# Side-chain replacements in an antibody Fv against a DUF2267 domain-containing protein

The target, a DUF2267 domain-containing protein: MKRDNNFENFAHEAQQYFDHLAGDLEHPQEKVRVIKVWKAVLHSIRDRIHFGEAFQFMQPLPTILKGMYAENWEYLEQPKYDYKTLEEMKTQVKQLQNELGEDEFPWKKSTEEIIAITLLSLRNYLPENKLSKIKNQLPKEIQQYL

The starting Fv: VH: QVQLQESGPGLVKPSETLSLTCTVSGFIVDFNTWHWVRQAPGKGLEWLGVIYPSGATTYNTPFTSRLTISVDTSKNQFSLKLSSVTAADTAVYYCARLLLLAFDHWGQGTLVTVSS VL: EIVLTQSPDFQSVTPKEKVTITCRASQSILIFLHWYQQKPDQSPKLLIKHASQLLSGIPSRFSGSGSGTDFTLTINSLEAEDAATYYCQQSFSRPLTFGQGTKLEIK

Folding the sequences together gives this model.
């Protein structure tokens, strides 16, 4: 489809996406926190998988979300994180939330549910045929959300 | 403000190719995906496939050998081609927008009859 | 593939009564279940997204609930214009699938 290149329209659609995600997480008034947890989830994956796969994961995302995914991205030949279990991933996500300034917030959803809802909010952009190598690098429980 | 409209022949002969076009108007950004759904007379809804902003496609399993979804970005159109049709392919065909995991806009639907 | 089973298939109801339609998924789909209304010779119309979120412009007599495998659409005081076929649909995994539909008629 031919896209409108008006920057205000891109920003508006990204705001609608985060309003919707905030509603799904049952915190419709906490959009700033929801943006932070989105980054925590996405950066925990970006920095766990090899760079080539992390780059391919970004490509189908909406334009504004690509920028947020790529924020503060450090090139490393090996992944920055090496978590293997869901519990280790949840710990990494919580650490990233703390680094973004979110501490001690009483989320209604568990960290696993937050990861699941965030990833499923993006599934509509992610063609299945390009995800197998990415899935293999993540905990088994998370692979169903991709 | 997004609007979708299906167009194409209402009658197709068996063994030929069913070809439909959906014209999209209104504001379009890369958060949308574009789908085809059909409904046989008196039956339920069946998802056929999707085209992503990237141009990639995913098809429902029974249709992978016969279905092609494509896009013409210059005309704001996406198209359905279903080859080797039979009477079982007689249905109302809808184009639809999936936004944030739900079909929030649908075309009016077009009946395609497969008959000699 | 995720199968959605609606109940009942058909119901004849008196105006102003409460109507409940259920949708059961063959596996957990979290909250990713949506409800559509389809009147004769019309396109489906989205009523409720993500199990319980009512779309703008939909009458407040419609509500949705559930998570996991069991979901419910409720019409608290049926009106004549609510005579239609209702479909649930999941977006948890591909292929996207619909329930078989529930037809409501007015007595």
């Amino acid at each position: 489809m031919k896209r409108d290149n008006n920057f205000e329209n891109f920003a508006h659609e990204a705001q609608q996406y985060f309003d919707h995600l905030a509603g799904d997480l049952e915190h419709p008034q906490e959009k700033v926190r929801v943006i932070k947890v989105w980054k925590a989830v996405l950066h925990s994956i970006r920095d766990r998988i090899h760079f080539g796969e992390a780059f391919q994961f970004m490509q189908p995302l909406p334009t504004i979300l690509k920028g947020m995914y790529a924020e503060n991205w450090e090139y490393l030949e090996q992944p920055k994180y090496d978590y293997k279990t869901l519990e280790e991933m949840k710990t990494q996500v919580k650490q990233l939330q703390n680094e973004l300034g979110e501490d001690e917030f009483p989320w209604k959803k568990s960290t696993e549910e937050i990861i699941a809802i965030t990833l499923l909010s993006l599934r509509n952009y992610l063609p299945e045929n390009k995800l197998s190598k990415i899935k293999n690098q993540l905990p088994k429980e998370i692979q169903q959300y991709l | 403000q997004v609007q979708l409209q299906e167009s194409g022949p209402g009658l197709v002969k068996p063994s030929e190719t069913l070809s439909l076009t959906c014209t999209v108007s209104g504001f379009i950004v890369d958060f949308n995906t574009w789908h085809w759904v059909r409904q046989a007379p008196g039956k339920g809804l069946e998802w056929l496939g999707v085209i992503y902003p990237s141009g990639a496609t995913t098809y429902n399993t029974p249709f992978t050998s016969r279905l092609t979804i494509s896009v013409d970005t210059s005309k704001n159109q996406f198209s359905l081609k279903l080859s080797s049709v039979t009477a079982a392919d007689t249905a109302v065909y809808y184009c639809a927008r999936l936004l944030l995991l739900a079909f929030d806009h649908w075309g009016q639907g077009t009946l395609v009859t497969v008959s000699s | 593939e995720i199968v959605l089973t609606q109940s009942p298939d058909f119901q004849s109801v008196t105006p102003k009564e409460k109507v409940t339609i259920t949708c059961r998924a063959s596996q957990s789909i979290l909250i990713f279940l949506h409800w559509y209304q389809q009147k004769p010779d019309q396109s489906p119309k989205l009523l409720i997204k993500h199990a319980s979120q009512l779309l703008s412009g939909i009458p407040s007599r419609f509500s949705g609930s559930g998570s996991g495998t069991d979901f419910t659409l409720t019409i608290n005081s049926l009106e004549a214009e609510d005579a239609a076929t209702y479909y649930c649909q999941q977006s948890f995994s591909r292929p996207l699938t619909f329930g078989q539909g529930t037809k409501l008629e007015i007595k």

The site spanned target helices bearing Glu13 to Asp24 and Ile117 to Tyr125, along with the N-terminus and nearby loops. Binder residues are labelled VH or VL, and unlabelled residues belong to the target. Numbering is sequential along each chain, not by an antibody scheme. None of these binders was made or assayed; all structures and outcomes were computed.

## VH Val29His + VH Leu100Thr + VL Phe92Glu

In the starting Fv, the initial baseline, VH Val29 lay against Glu13, VH Leu100 against Tyr17 and His20, and VL Phe92 against Leu120 and Tyr145. The mutant was predicted to perform on par with the baseline and was not kept.

In a shifted pose, VH His29 made little contact, while VH Thr100 hydrogen-bonded to Asp24 and VL Glu92 to Gln144. These polar contacts may have offset lost packing.

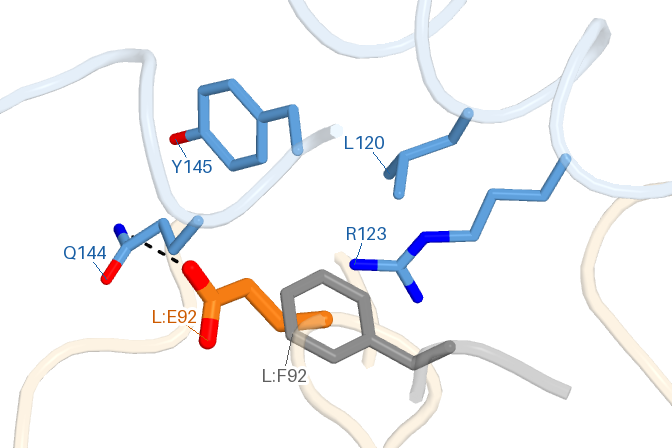
VL Phe92Glu (old side chain gray, new orange) with target Leu120, Arg123, Gln144 and Tyr145 (blue). These views use one predicted model apiece and draw its polar contacts as dashes; a bond that most other predictions lack is treated as absent in the text.

## VH Asp30Ser + VH Leu100Phe

VH Asp30 formed a salt bridge with Arg3 and hydrogen bonds with Thr63, while VH Leu100 touched Tyr17 and His20. The pair amounted to a loss for predicted binding.

The pose shifted. VH Phe100 kept both neighbours and added Ser121, but VH Ser30 had no stable partner, so the missing carboxylate was a plausible cause.

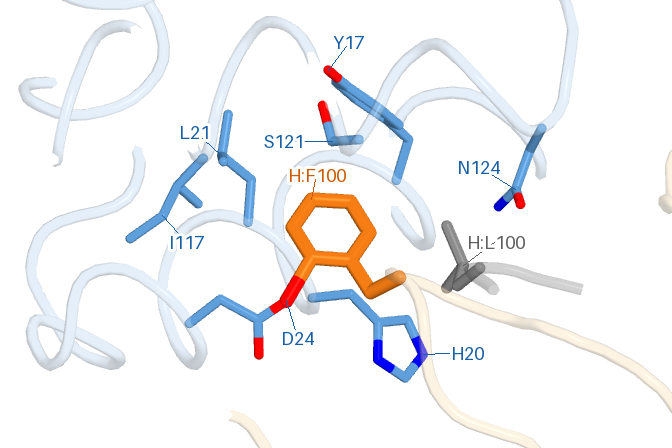
VH Leu100Phe with target Tyr17, His20 and Ser121.

## VH Phe31Val + VH Leu100Asp + VL Phe32Ile

VH Phe31, in CDR-H1, nestled among Glu13, Ala14, Tyr17, Pro62, Leu65 and Tyr125. VH Leu100 also met Tyr17, and VL Phe32 covered Ile117 and Leu120. Engineered into the baseline, these replacements greatly loosened modelled binding.

No reliable pose emerged. Shrinking two rings and putting a charge at a packing position could each have contributed.

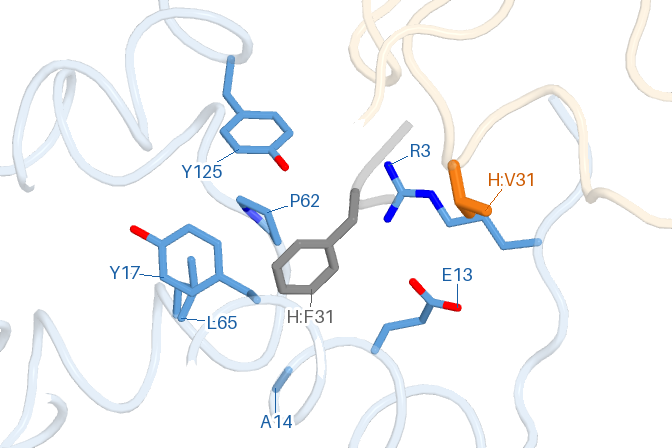
VH Phe31Val laid onto the baseline pose, with target Glu13, Tyr17, Pro62 and Tyr125.

## VH Phe31Lys + VL Phe92Leu + VL Arg94Thr

VH Phe31 contacted Tyr17 and Tyr125, VL Phe92 contacted Leu120 and Tyr145, and VL Arg94 paired with Glu128. This mutant was predicted to perform far worse than the baseline.

The Fv docked differently: VH Lys31 grazed Lys108, VL Leu92 retained Leu120, and VL Thr94 had no lasting contact. Charged lysine probably suited the ring's largely nonpolar surroundings poorly.

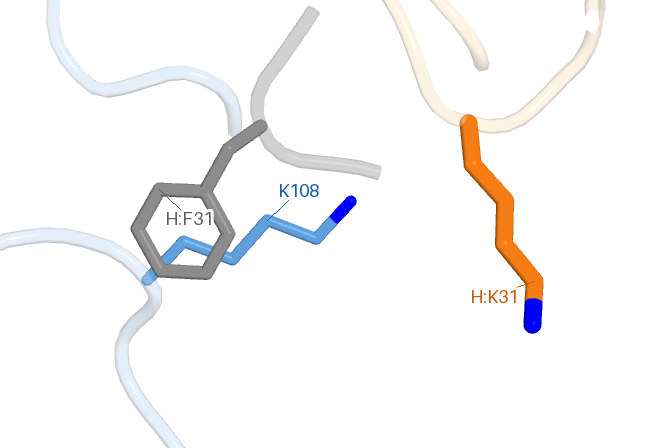
VH Phe31Lys with target Lys108, the baseline laid onto the new pose.

## VH Ile28Leu + VH Asp30Ser + VH Phe31Lys

Within CDR-H1, VH Ile28 touched Met1, VH Asp30 paired with Arg3, and VH Phe31 met Tyr17 and Tyr125. Replacing all three was a large loss for computed binding.

The Fv could not be placed with confidence. Removing a salt bridge and aromatic packing together may have left the loop unanchored.

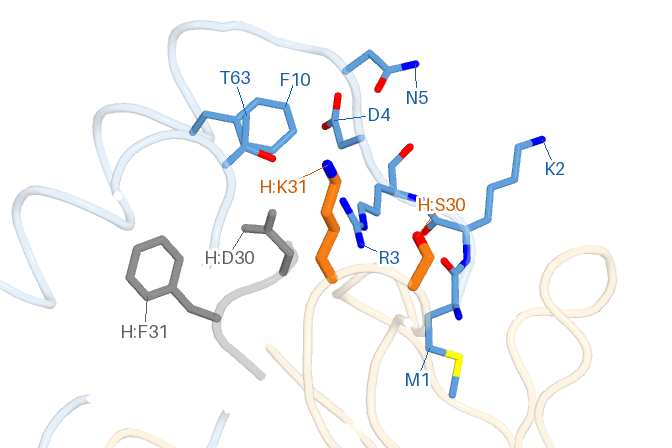
VH Asp30Ser + VH Phe31Lys laid onto the baseline pose, with target Arg3, Phe10 and Thr63.

## VH Asp30Ser + VH Phe31Asn + VH Leu98Val

VH Asp30 and VH Phe31 both bordered Pro62, while VH Leu98 in CDR-H3 rested on Asn124. Built into the baseline, the replacements sharply weakened predicted binding.

The pose was again uncertain. Small, polar asparagine presumably could not supply a phenyl ring's packing surface, though its effect was not isolated.

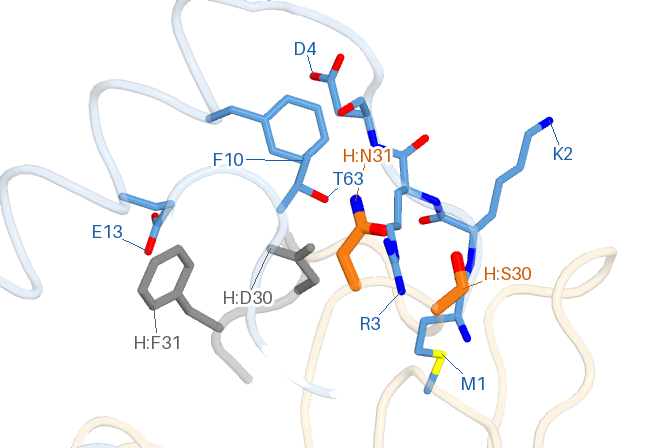
VH Asp30Ser + VH Phe31Asn laid onto the baseline pose, with target Arg3, Glu13 and Thr63.

## VL Gln53Asn + VL Arg94Asn

VL Gln53 hydrogen-bonded to Asp24, and VL Arg94 engaged Glu128 and the Leu126 backbone. In the prediction, the mutant fared far worse than the baseline.

The pose shifted, with VL Asn53 only brushing Gly23 and Asp24, and VL Asn94 scarcely reaching Glu128. Shortening two polar side chains with little compensation may explain the result.

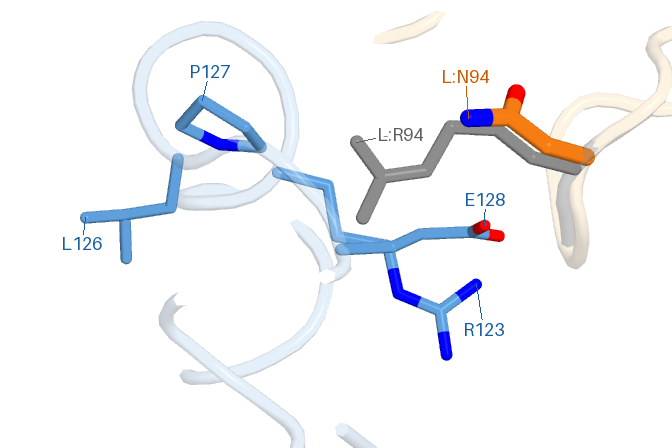
VL Arg94Asn with target Arg123, Leu126, Pro127 and Glu128.

## VH Phe31Asn + VL Phe92Leu + VL Arg94Leu

VH Phe31 lay against Tyr17 and Tyr125, VL Phe92 against Leu120 and Tyr145, and VL Arg94 against Glu128. The combination was a heavy loss for modelled binding.

In a different pose, VL Leu92 kept both packing partners, but VL Leu94 had none and VH Asn31 merely skimmed His20. Given the earlier mutants, losing the VH ring was the likeliest cause.

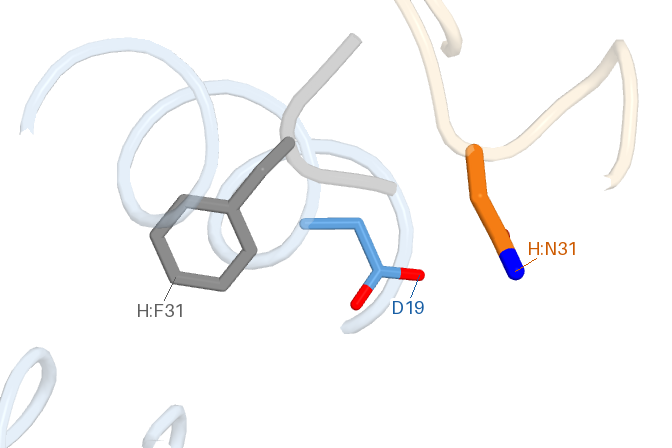
VH Phe31Asn with target Asp19, the baseline laid onto the new pose.

## VH Ile28Val + VH Thr33Arg + VL Ser93Thr

VH Ile28 touched Met1, VH Thr33 hydrogen-bonded to Asn124, and VL Ser93 grazed Arg123. Introduced together, the replacements greatly loosened predicted binding.

There was no dependable pose to explain why. Arginine may have been too bulky for threonine's place beside Asn124.

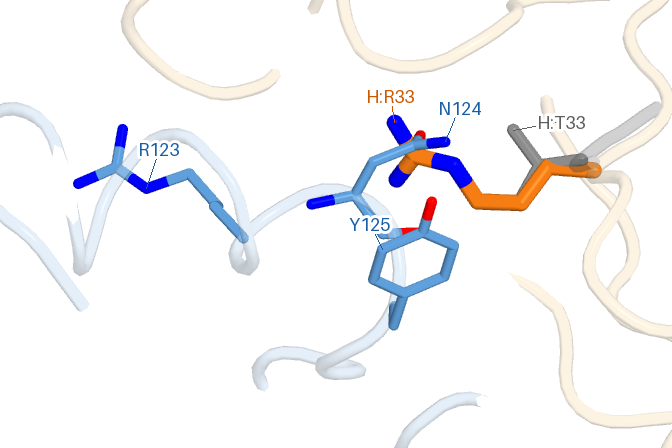
VH Thr33Arg laid onto the baseline pose, with target Arg123, Asn124 and Tyr125.

## VH Phe31Lys + VH Leu98Lys

VH Phe31 sat against Glu13, Tyr17 and Tyr125, and VH Leu98 against Asn124. The double mutant was computed to perform far below the baseline.

After a pose shift, VH Lys31 hardly reached Glu13, and VH Lys98 hardly reached Asn124. The cost of burying charged groups probably kept both from replacing the lost packing.

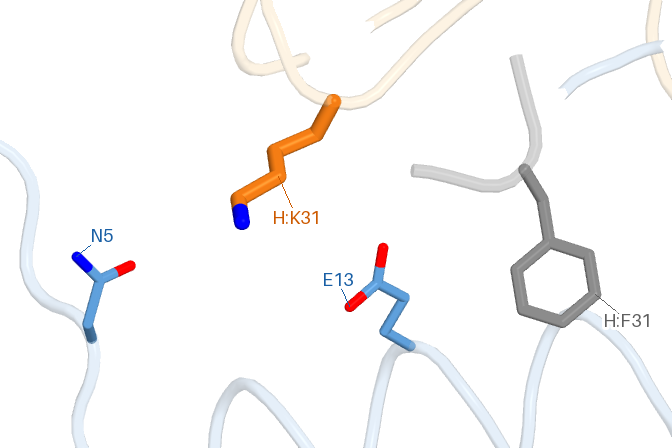
VH Phe31Lys with target Asn5 and Glu13, the baseline laid onto the new pose.

## VH Phe27Leu + VH Asp30Tyr + VH Tyr52Trp

VH Phe27 touched Asp4, Asn9 and Glu13, VH Asp30 held Arg3 and Thr63, and VH Tyr52 covered Asn124, Tyr125 and Pro127. On balance, the set was a loss for predicted binding.

VH Trp52 lay along Tyr125 to Pro127 and hydrogen-bonded to the Asn124 backbone. Neither VH Leu27 nor VH Tyr30 held a steady contact, which likely outweighed that new bond.

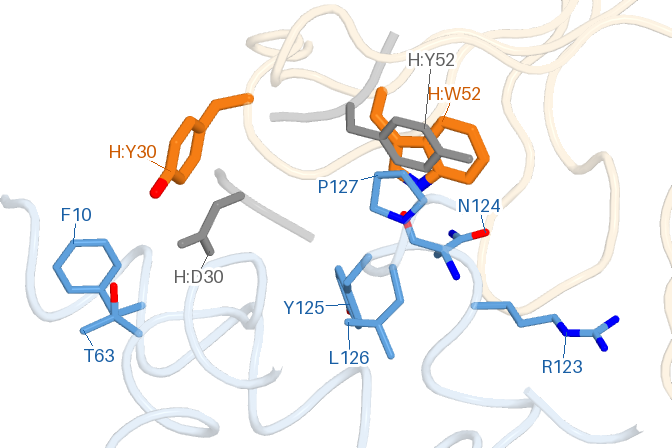
VH Asp30Tyr + VH Tyr52Trp with target Thr63, Asn124, Tyr125 and Pro127.

## VH Tyr52Phe + VH Leu101Val + VL Ser93Asp

VH Tyr52 and VH Leu101 both rested on Asn124, and VL Ser93 in CDR-L3 just reached Arg123. Engineered into the baseline, these replacements tightened predicted binding, and all three were carried forward.

VL Asp93 formed a salt bridge with Arg123, VH Phe52 lay along Tyr125 to Pro127, and VH Val101 only brushed Asn124. VH Thr58 also gained a hydrogen bond to Glu128. The new charge pair plausibly helped, although no mutant isolated it.

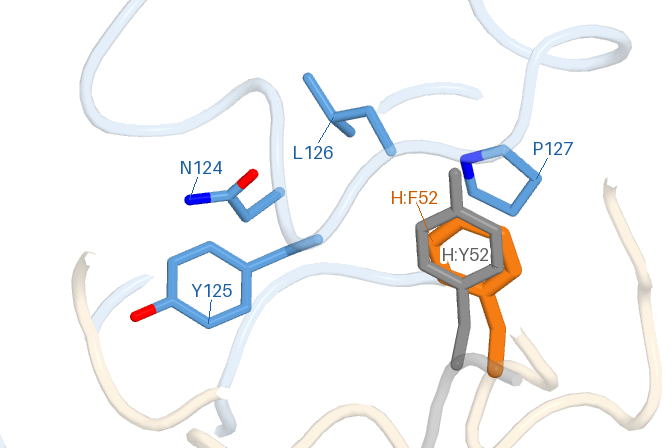
VH Tyr52Phe with target Asn124, Tyr125, Leu126 and Pro127.

## VH Phe52Tyr + VL Phe32Ile + VL Arg94Leu

In the new baseline, VH Phe52 touched Tyr125 to Pro127, and VL Phe32 touched Ile117 and Leu120. VL Arg94 paired with Glu128 but lay near the positive Arg123. The mutant was predicted to outperform the baseline and took its place.

The pose shifted: VH Tyr52 regained Asn124, VL Ile32 kept Leu120, and VL Leu94 grazed Glu128. VH Phe31 gained contacts with His20 and Asn124, while VH Asp30 lost its salt bridge. Relief of repulsion near Arg123, together with this repacking, may have repaid the lost charge pairs.

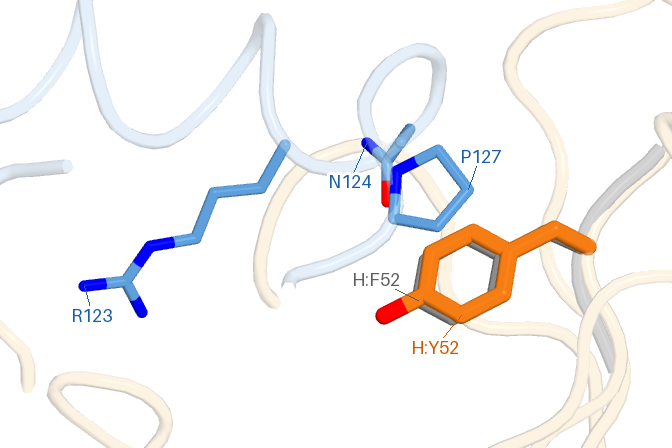
VH Phe52Tyr with target Arg123, Asn124 and Pro127, the previous baseline laid onto the new pose.

## VH Leu99Asn + VL Ile32Leu

VH Leu99 leaned on His20, and VL Ile32 on Leu120. The pair proved a large loss for modelled binding and was dropped.

Both contacts survived, and VH Asn99 even added a hydrogen bond to His20, so the local contacts did not explain the result. Packing lost elsewhere, by VL Leu30 with Glu112 and Glu113 and by VL Phe92 with Tyr145, may have mattered.

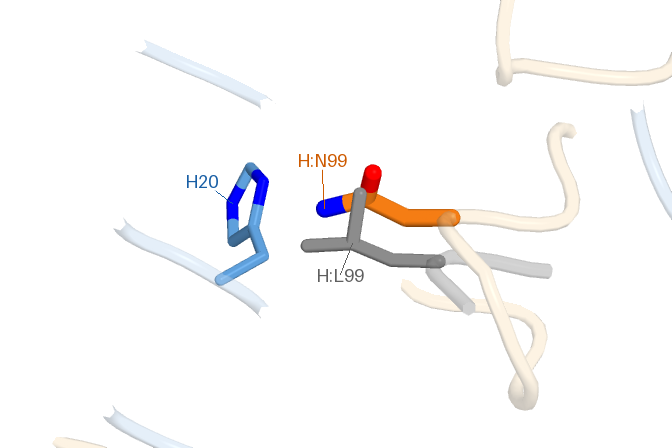
VH Leu99Asn with target His20.

## VH Val101Leu + VL Phe92Leu

VH Val101 scarcely reached Asp24, while VL Phe92 lay against Gln144 and Tyr145. Added to the baseline, the two leucines strengthened predicted binding and were kept.

Both contacted Leu120. VL Leu92 retained Tyr145 and its own backbone hydrogen bond to Arg123, and VL His50 gained a hydrogen bond to Asp24. Fuller burial of hydrophobic Leu120 was a likely reason.

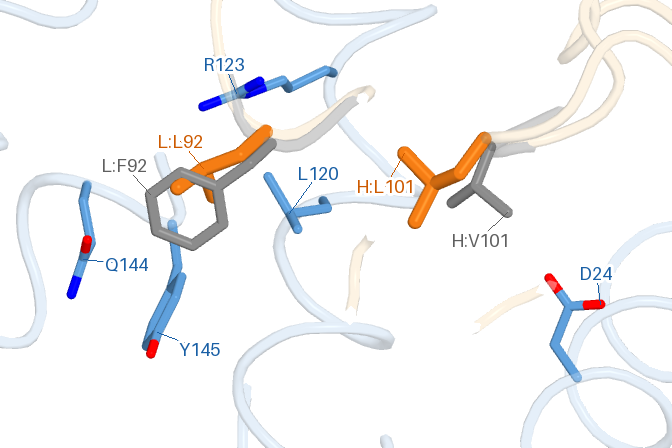
VH Val101Leu + VL Phe92Leu with target Asp24, Leu120, Arg123 and Tyr145.

## The resulting Fv and the target's preferences

The last mutant was the best overall, with predicted binding far better than the start: VH: QVQLQESGPGLVKPSETLSLTCTVSGFIVDFNTWHWVRQAPGKGLEWLGVIYPSGATTYNTPFTSRLTISVDTSKNQFSLKLSSVTAADTAVYYCARLLLLAFDHWGQGTLVTVSS VL: EIVLTQSPDFQSVTPKEKVTITCRASQSILIILHWYQQKPDQSPKLLIKHASQLLSGIPSRFSGSGSGTDFTLTINSLEAEDAATYYCQQSLDLPLTFGQGTKLEIK

Its VH had returned to the starting sequence, leaving VL Phe32Ile + VL Phe92Leu + VL Ser93Asp + VL Arg94Leu. Three of these had also appeared in poorly ranked mutants, so a combination's result was no verdict on each member.

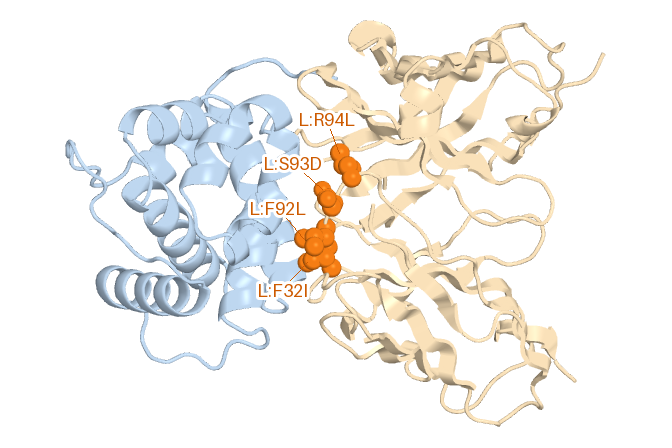
The whole final complex, target pale blue and binder pale orange, with side chains that differ from the start as orange spheres.

The predictions favored an aromatic ring at VH 31 against Tyr17, His20 and Tyr125, with VH Leu99 and VH Leu100 also covering His20. They favored aliphatic side chains at VH 101, VL 32 and VL 92 around Leu120, and an acidic VL 93 beside an uncharged VL 94. Polar VL Lys49, VL His50 and VL Gln53 complemented the edge around Asp24.

The clearest change to avoid was a smaller or charged residue at VH 31: every such mutant ranked far worse, though all carried other replacements. With the same caveat, the predictions disfavored replacing VH Asp30, shortening VL Gln53, making VH 99 polar, or placing long positive side chains at VH 33 or VH 98 beside Asn124.